The surface this nanobody covers, on a multidrug transporter from Clostridia, is a helical stretch of mixed charged and nonpolar side chains beside a loop rich in valine and methionine.

Target: MSVADNVKEADWRLFRSRLPIWQEAYMERLNREYIALLSGTGSASEKFWELEKRMREDKRRGGVVMRMSRSDMELNLLSLLSDGVISIADLDGFSEELREKLAFVLWGRGDWDHGDS

Starting binder: QVQLVESGGGSVQAGGSLRLSCAASGYIDDNNAVGWFRQAPGKEREGVAALPVFVGFTYYADSVKGRFTVSLDNAKNTVYLQMNSLKPEDTALYYCAAPAEWRPGGLSPSVYDYWGQGTQVTVSA

Backbone model:
Amino acid sequence: MSVADNVKEADWRLFRSRLPIWQEAYMERLNREYIALLSGTGSASEKFWELEKRMREDKRRGGVVMRMSRSDMELNLLSLLSDGVISIADLDGFSEELREKLAFVLWGRGDWDHGDS
Amino acid sequence: QVQLVESGGGSVQAGGSLRLSCAASGYIDDNNAVGWFRQAPGKEREGVAALPVFVGFTYYADSVKGRFTVSLDNAKNTVYLQMNSLKPEDTALYYCAAPAEWRPGGLSPSVYDYWGQGTQVTVSA
Repeated sequence: MSVADNVKEADWRLFRSRLPIWQEAYMERLNREYIALLSGTGSASEKFWELEKRMREDKRRGGVVMRMSRSDMELNLLSLLSDGVISIADLDGFSEELREKLAFVLWGRGDWDHGDS
Repeated sequence: QVQLVESGGGSVQAGGSLRLSCAASGYIDDNNAVGWFRQAPGKEREGVAALPVFVGFTYYADSVKGRFTVSLDNAKNTVYLQMNSLKPEDTALYYCAAPAEWRPGGLSPSVYDYWGQGTQVTVSA
């Protein structure tokens, strides 16, 4: 059974409606970082080339560009979480099954953290 | 390869309506977006409306909000621009466009990779 067959329609619709909002917020944060970089110390040419390098790298992240596919929704959500585009709290409204699956995968990638309940 | 073909342009008196169509072969599914742009003689190309093919946001230029509506017919792989209450200022060559991959930035031409040849809309006073 493909991953697309396991994706609930309601989760897919919610993901598609939220992704543009998440990406705009993320790119606003990037823009603030770029402004800080350009306003900081250093020669004009050093800042110019550091900005170019940052934008080149940042354009590759799912918070900026994404190949949309139903079957990739969970991997895309994990990538957004890993890149800090969204947090677990941003998954409010998604199915509990999806939230638990993503939490389990993220937990499996790191050490136990029993700071939360 | 993506091909975009606009149709539905024509001449209309102010206050009238037109519906433009953008037929997109090999592209439209619920994972991408289509944008509508226009260029009047002597002016820069400007974003008019954009529809992520998936549900959610639709972007409209302030000058067309409330008058223009973008919609999708999944069965025909066609995106429409319904233009109501047309004004002479809406006279332009209208293009549809699509990105290779989804990116926010809706009305910015720089995020669109594929462009149609355009359809003329002329609104007489």

Nothing here has been made or measured; structures and outcomes alike are computed predictions. Numbering runs sequentially along each chain, rather than by an antibody scheme.

At the start, binder D30 forms a salt bridge with target R16, and binder N31 hydrogen-bonds to the backbone of target M68. In the binder's CDR2, F54 lies against target R16 and P20, and F57 also meets that proline. In its CDR3, W102 nestles among target L19, P20 and M68, hydrogen-bonds to target Q23 and pairs backbones with target M66. Binder E101 and R103 contact target V65, while binder P104 rests on target Q23, E24 and M27.

Each step makes substitutions in the parent, the best binder so far.

## Step 1

Q: Is predicted binding weaker or stronger with F57Y, E101T and G105N?

A: Weaker, so the parent stays. The substitutions add a hydroxyl beside target P20, shorten the side chain on target V65 and enlarge a glycine near target E24. The variant cannot be placed reliably on the target, leaving the cause open.

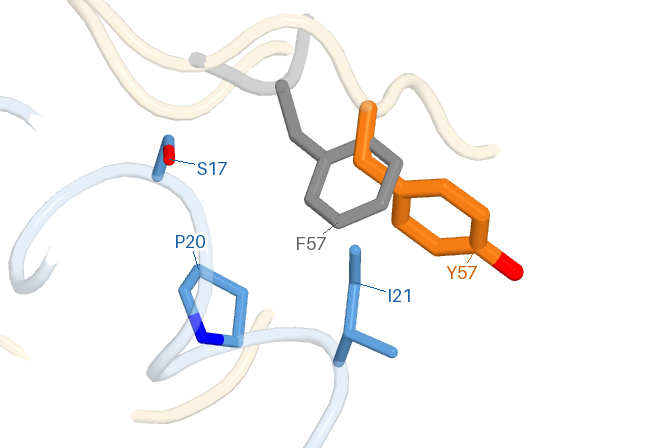
F57Y near target S17, P20 and I21, with the old side chain gray, the new one orange and target residues blue. The close-ups each come from a single predicted structure, whose polar contacts are dashed; the discussion ignores those that don't recur across predictions.

## Step 2

Q: Do F54G, P104A and G105R bring about stronger predicted binding than the parent's?

A: No, modelled binding weakens, and no dependable arrangement emerges. Removing the ring against target R16 and P20 and trimming the proline against target Q23, E24 and M27 plausibly costs packing.

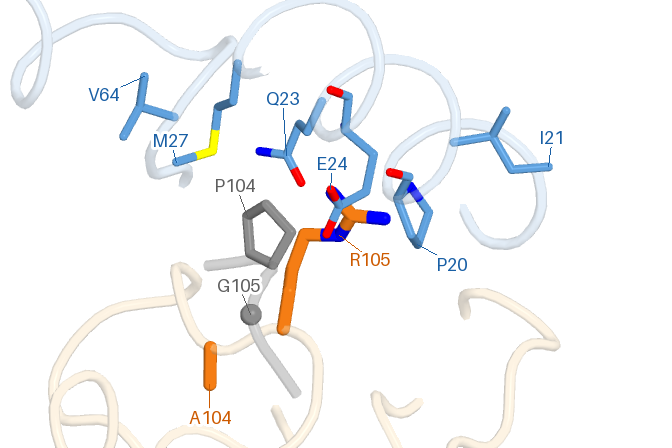
G105R and P104A, overlaid on the parent's pose, near target Q23, E24 and M27.

## Step 3

Q: How would you rate D30L, N31R, F57V and E101Y for predicted affinity: positive, negative or null?

A: Negative, most likely. The new contacts are uncertain, but leucine cannot keep the salt bridge to target R16, and arginine may be too long to reproduce asparagine's bond to the target M68 backbone.

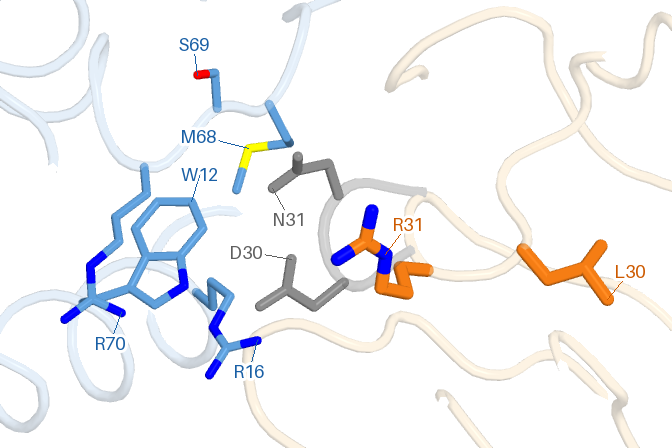
N31R and D30L, overlaid on the parent's pose, near target W12, R16 and M68.

## Step 4

Q: Would you expect F57I, E101R and W102F to destabilise the complex?

A: Yes, it is predicted to be less stable, with no trustworthy pose. Phenylalanine lacks tryptophan's ring NH and offers less surface to target L19, P20 and M68. That may matter, though the accompanying substitutions could also contribute.

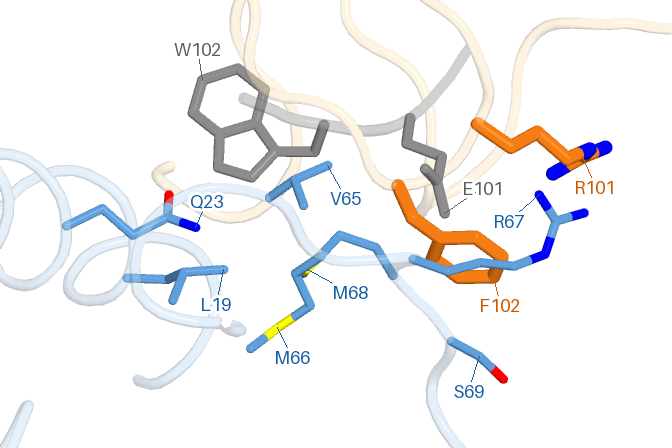
W102F and E101R, overlaid on the parent's pose, near target L19, Q23, V65 and M68.

## Step 5

Q: Do N31D, F54Y and P104V help or hurt?

A: They hurt predicted binding, and the binder's placement becomes unclear. Aspartate resembles asparagine in shape, but its side chain cannot donate a hydrogen bond to the target M68 backbone. The other substitutions may disturb packing along the helical surface.

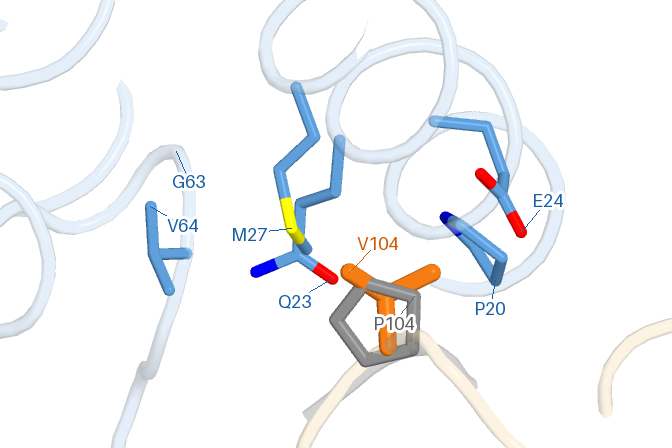
P104V near target P20, Q23, E24 and M27.

## Step 6

Q: I only have budget for variants that improve binding. Does one with V34L, V55L, Y59K and S110G qualify?

A: It qualifies; predicted binding goes up, and this becomes the parent. Binder V55 only grazes target R13, R16 and S17, whereas the longer leucine settles against target P20. The other new residues make no lasting target contact, so leucine's reach is a plausible explanation, although it is not tested alone.

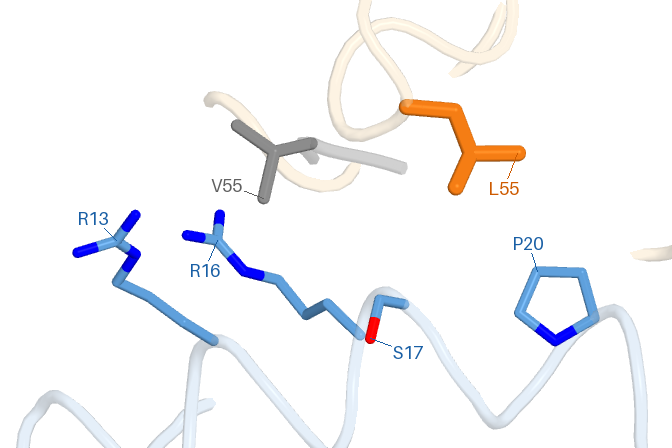
V55L near target R13, R16, S17 and P20.

## Step 7

Q: Weaker or stronger: the binder with N31S, L55V, K59Y and W102M?

A: Far weaker, by prediction, and without a reliable pose. In the parent, binder N31 touches target W12 and hydrogen-bonds to target R16 and M68, which serine may be too short to manage. Methionine gives up tryptophan's broad ring, and the remaining substitutions undo part of step 6.

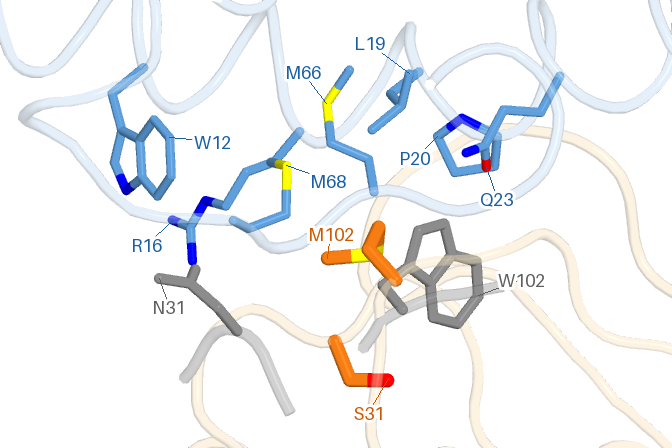
W102M and N31S near target W12, R16, Q23 and M68.

## Step 8

Q: Does F57L bring about stronger binding than the parent's?

A: Yes, much stronger binding is predicted, and the substitution is kept. In this parent, binder F57 no longer holds a steady target contact, and leucine makes none either. The gain belongs to this substitution, but the contacts do not explain it.

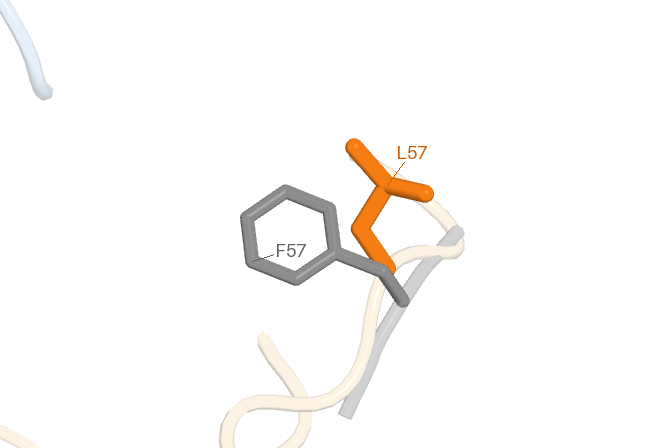
F57L, with no target residue near enough to be drawn.

## Step 9

Q: Is P52D positive, negative or null for affinity?

A: Strongly negative, the prediction says. Binder P52 has no lasting target contact, and the variant has no clear placement. Proline restricts the backbone, so its loss might unsettle CDR2 in this parent.

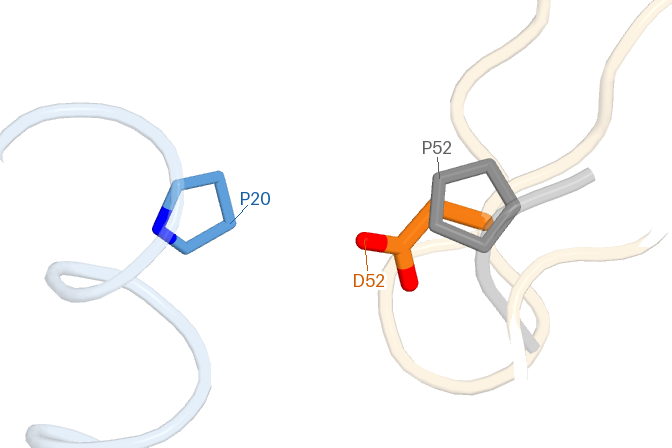
P52D near target P20.

## Step 10

Q: Would you expect F54L, A100Y, E101W and W102I to destabilise the complex?

A: Yes, a large loss of stability is predicted. The parent's F54 and W102 both press on target P20 and M68, and smaller aliphatic side chains may fill that space poorly. Whether the tryptophan introduced next door finds any contact is unresolved.

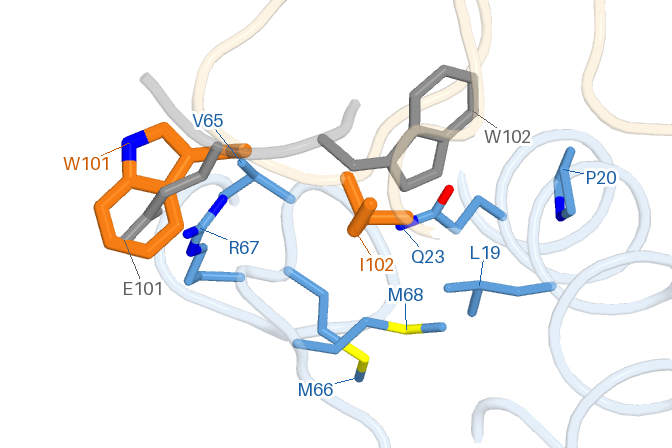
W102I and E101W near target P20, V65, R67 and M68.

## Step 11

Q: Do N31L, F54W, E101K and W102Y help or hurt?

A: They hurt modelled binding badly, leaving no credible pose. Keeping the aromatic positions aromatic is not enough here. Leucine lacks asparagine's hydrogen-bonding amide, and lysine puts a positive charge where the parent's E101 meets target V65 and R67, possibly repelling the arginine.

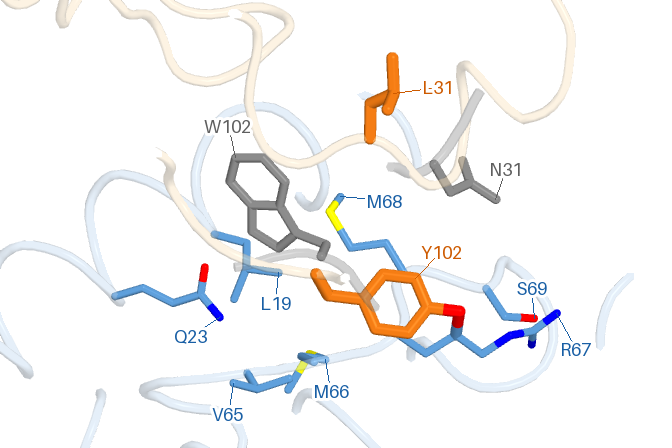
W102Y and N31L near target L19, Q23, M66 and M68.

## Step 12

Q: On a budget reserved for improved binding, does a variant with P52D, K59Y and P109R qualify?

A: It doesn't; predicted binding falls sharply. None of the replaced residues steadily touches the target, and the variant's position is uncertain, so contacts offer no explanation.

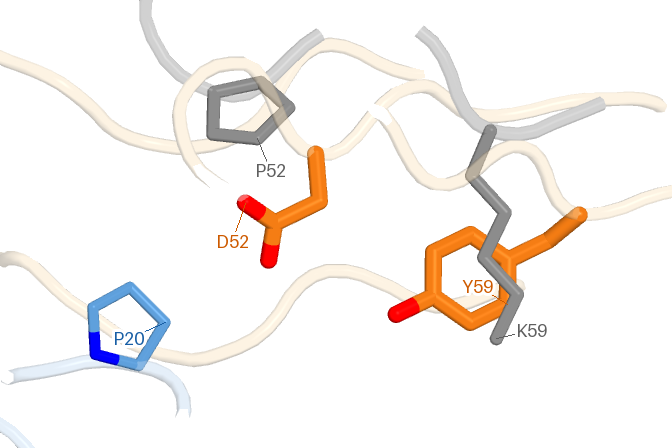
P52D and K59Y near target P20.

## Step 13

Q: Is the binder weaker or stronger with P52D, P99Q and P109R?

A: Stronger in the prediction, and all three pass into the new parent. Binder D52 just brushes target R16, while binder Q99 and R109 have no steady target contact.

The interface shifts elsewhere. Binder D30 and N31 gain backbone hydrogen bonds to target R16, replacing N31's earlier bond to it, and binder F54 leaves target P20 and M68 for W12. Since P52D fares badly in steps 9 and 12, its effect appears to depend on its company. P99Q may let the loops rearrange, but this variant also differs from step 12 in keeping binder K59.

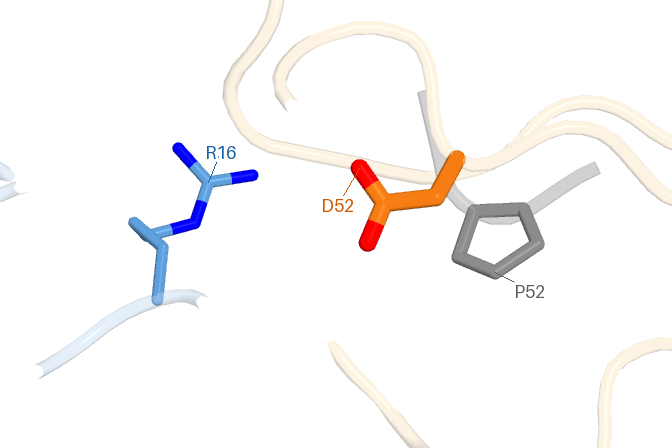
P52D near target R16.

## Step 14

Q: Do F54L, L55R, E101Q and G105Q yield stronger binding than the parent's?

A: No, computed binding weakens greatly, with no settled pose. The parent's F54 lies against target W12, R13 and R16, where a flat ring probably fits better than leucine. Replacing binder L55, which rests on target S17, also brings a positive charge near those arginines.

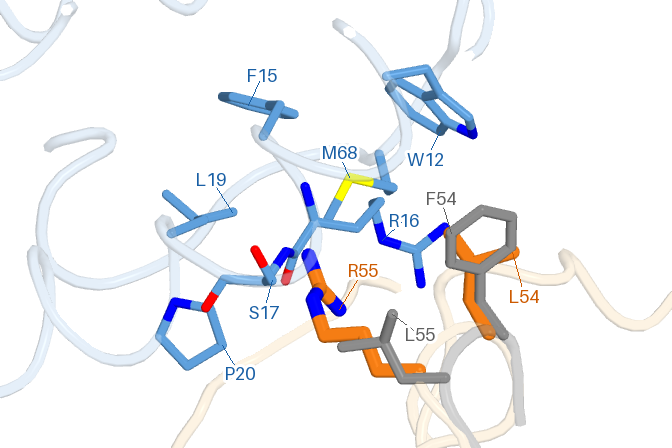
L55R and F54L, overlaid on the parent's pose, near target W12, R16 and S17.

## Step 15

Q: Would you rate D52S, L55V, W102R and R103G as positive, negative or null for affinity?

A: Heavily negative, as modelled. The new contacts cannot be trusted, but arginine seems ill suited to the nonpolar patch of target L19, P20 and M68. Glycine also removes a side chain from target V65 and may loosen CDR3.

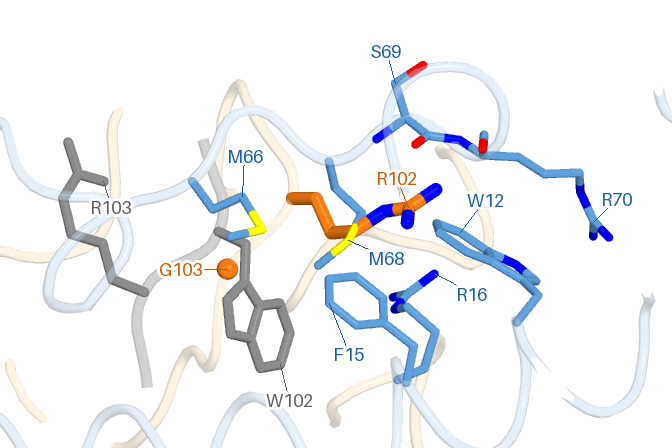
W102R and R103G, overlaid on the parent's pose, near target R16, M66 and M68.

## Step 16

Q: Would you expect D52P, L55V, K59Y and G110S to destabilise the complex?

A: Yes, predicted stability drops steeply, and the parent stays. Each substitution restores a starting residue. Proline loses aspartate's light touch on target R16, and valine merely skims target R16 and P20, whereas leucine sits against target S17. The backbone hydrogen bonds from binder D30 and N31 to target R16 disappear, as does binder F54's contact with target W12. This suggests that the replaced residues, as a group, help position others.

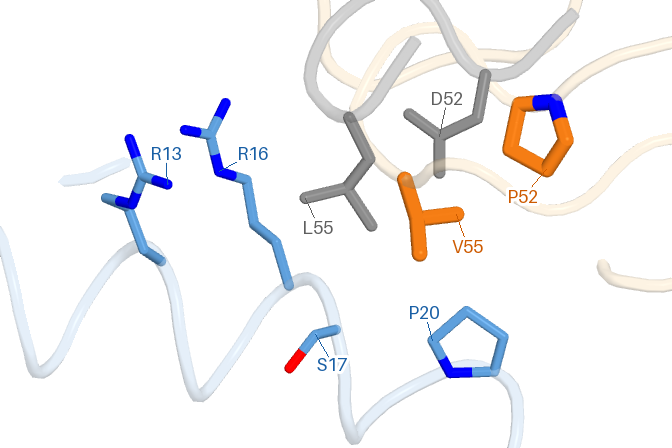
L55V and D52P near target R13, R16, S17 and P20.

## The design and its lessons

The best design comes from step 13 and is predicted to bind far better than the start. It carries V34L, P52D, V55L, F57L, Y59K, P99Q, P109R and S110G.

Final binder: QVQLVESGGGSVQAGGSLRLSCAASGYIDDNNALGWFRQAPGKEREGVAALDVFLGLTKYADSVKGRFTVSLDNAKNTVYLQMNSLKPEDTALYYCAAQAEWRPGGLSRGVYDYWGQGTQVTVSA

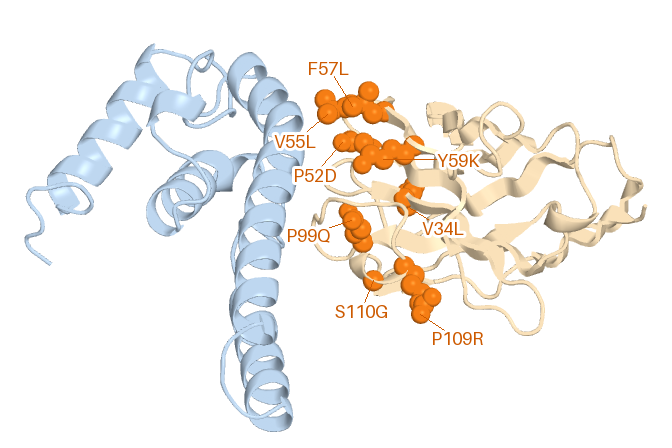
The whole final complex, with the target pale blue, the binder pale orange and side chains that differ from the start as orange spheres.

The predictions favor a tryptophan at binder position 102, bridging helix and loop through target L19, P20, Q23, M66 and M68. Around it, they favor the long side chains of binder E101 and R103 against target V65, and a compact proline at 104 against the helical surface. In CDR1, they favor the small polar D30 and N31, which hydrogen-bond to target R16, with the asparagine also reaching the target M68 backbone. In CDR2, they favor phenylalanine at 54 against target W12, R13 and R16, and leucine at 55 against target S17.

Positions with little direct contact matter too: leucine is preferred to phenylalanine at binder 57, and aspartate at 52 succeeds only in combination. Every variant that replaces binder N31, F54, E101, W102, P104 or G105 fares worse, though always with several substitutions at once, so individual blame is uncertain. On that evidence, the predictions favor preserving these residues, avoiding even look-alike replacements, and exploring the positions around them.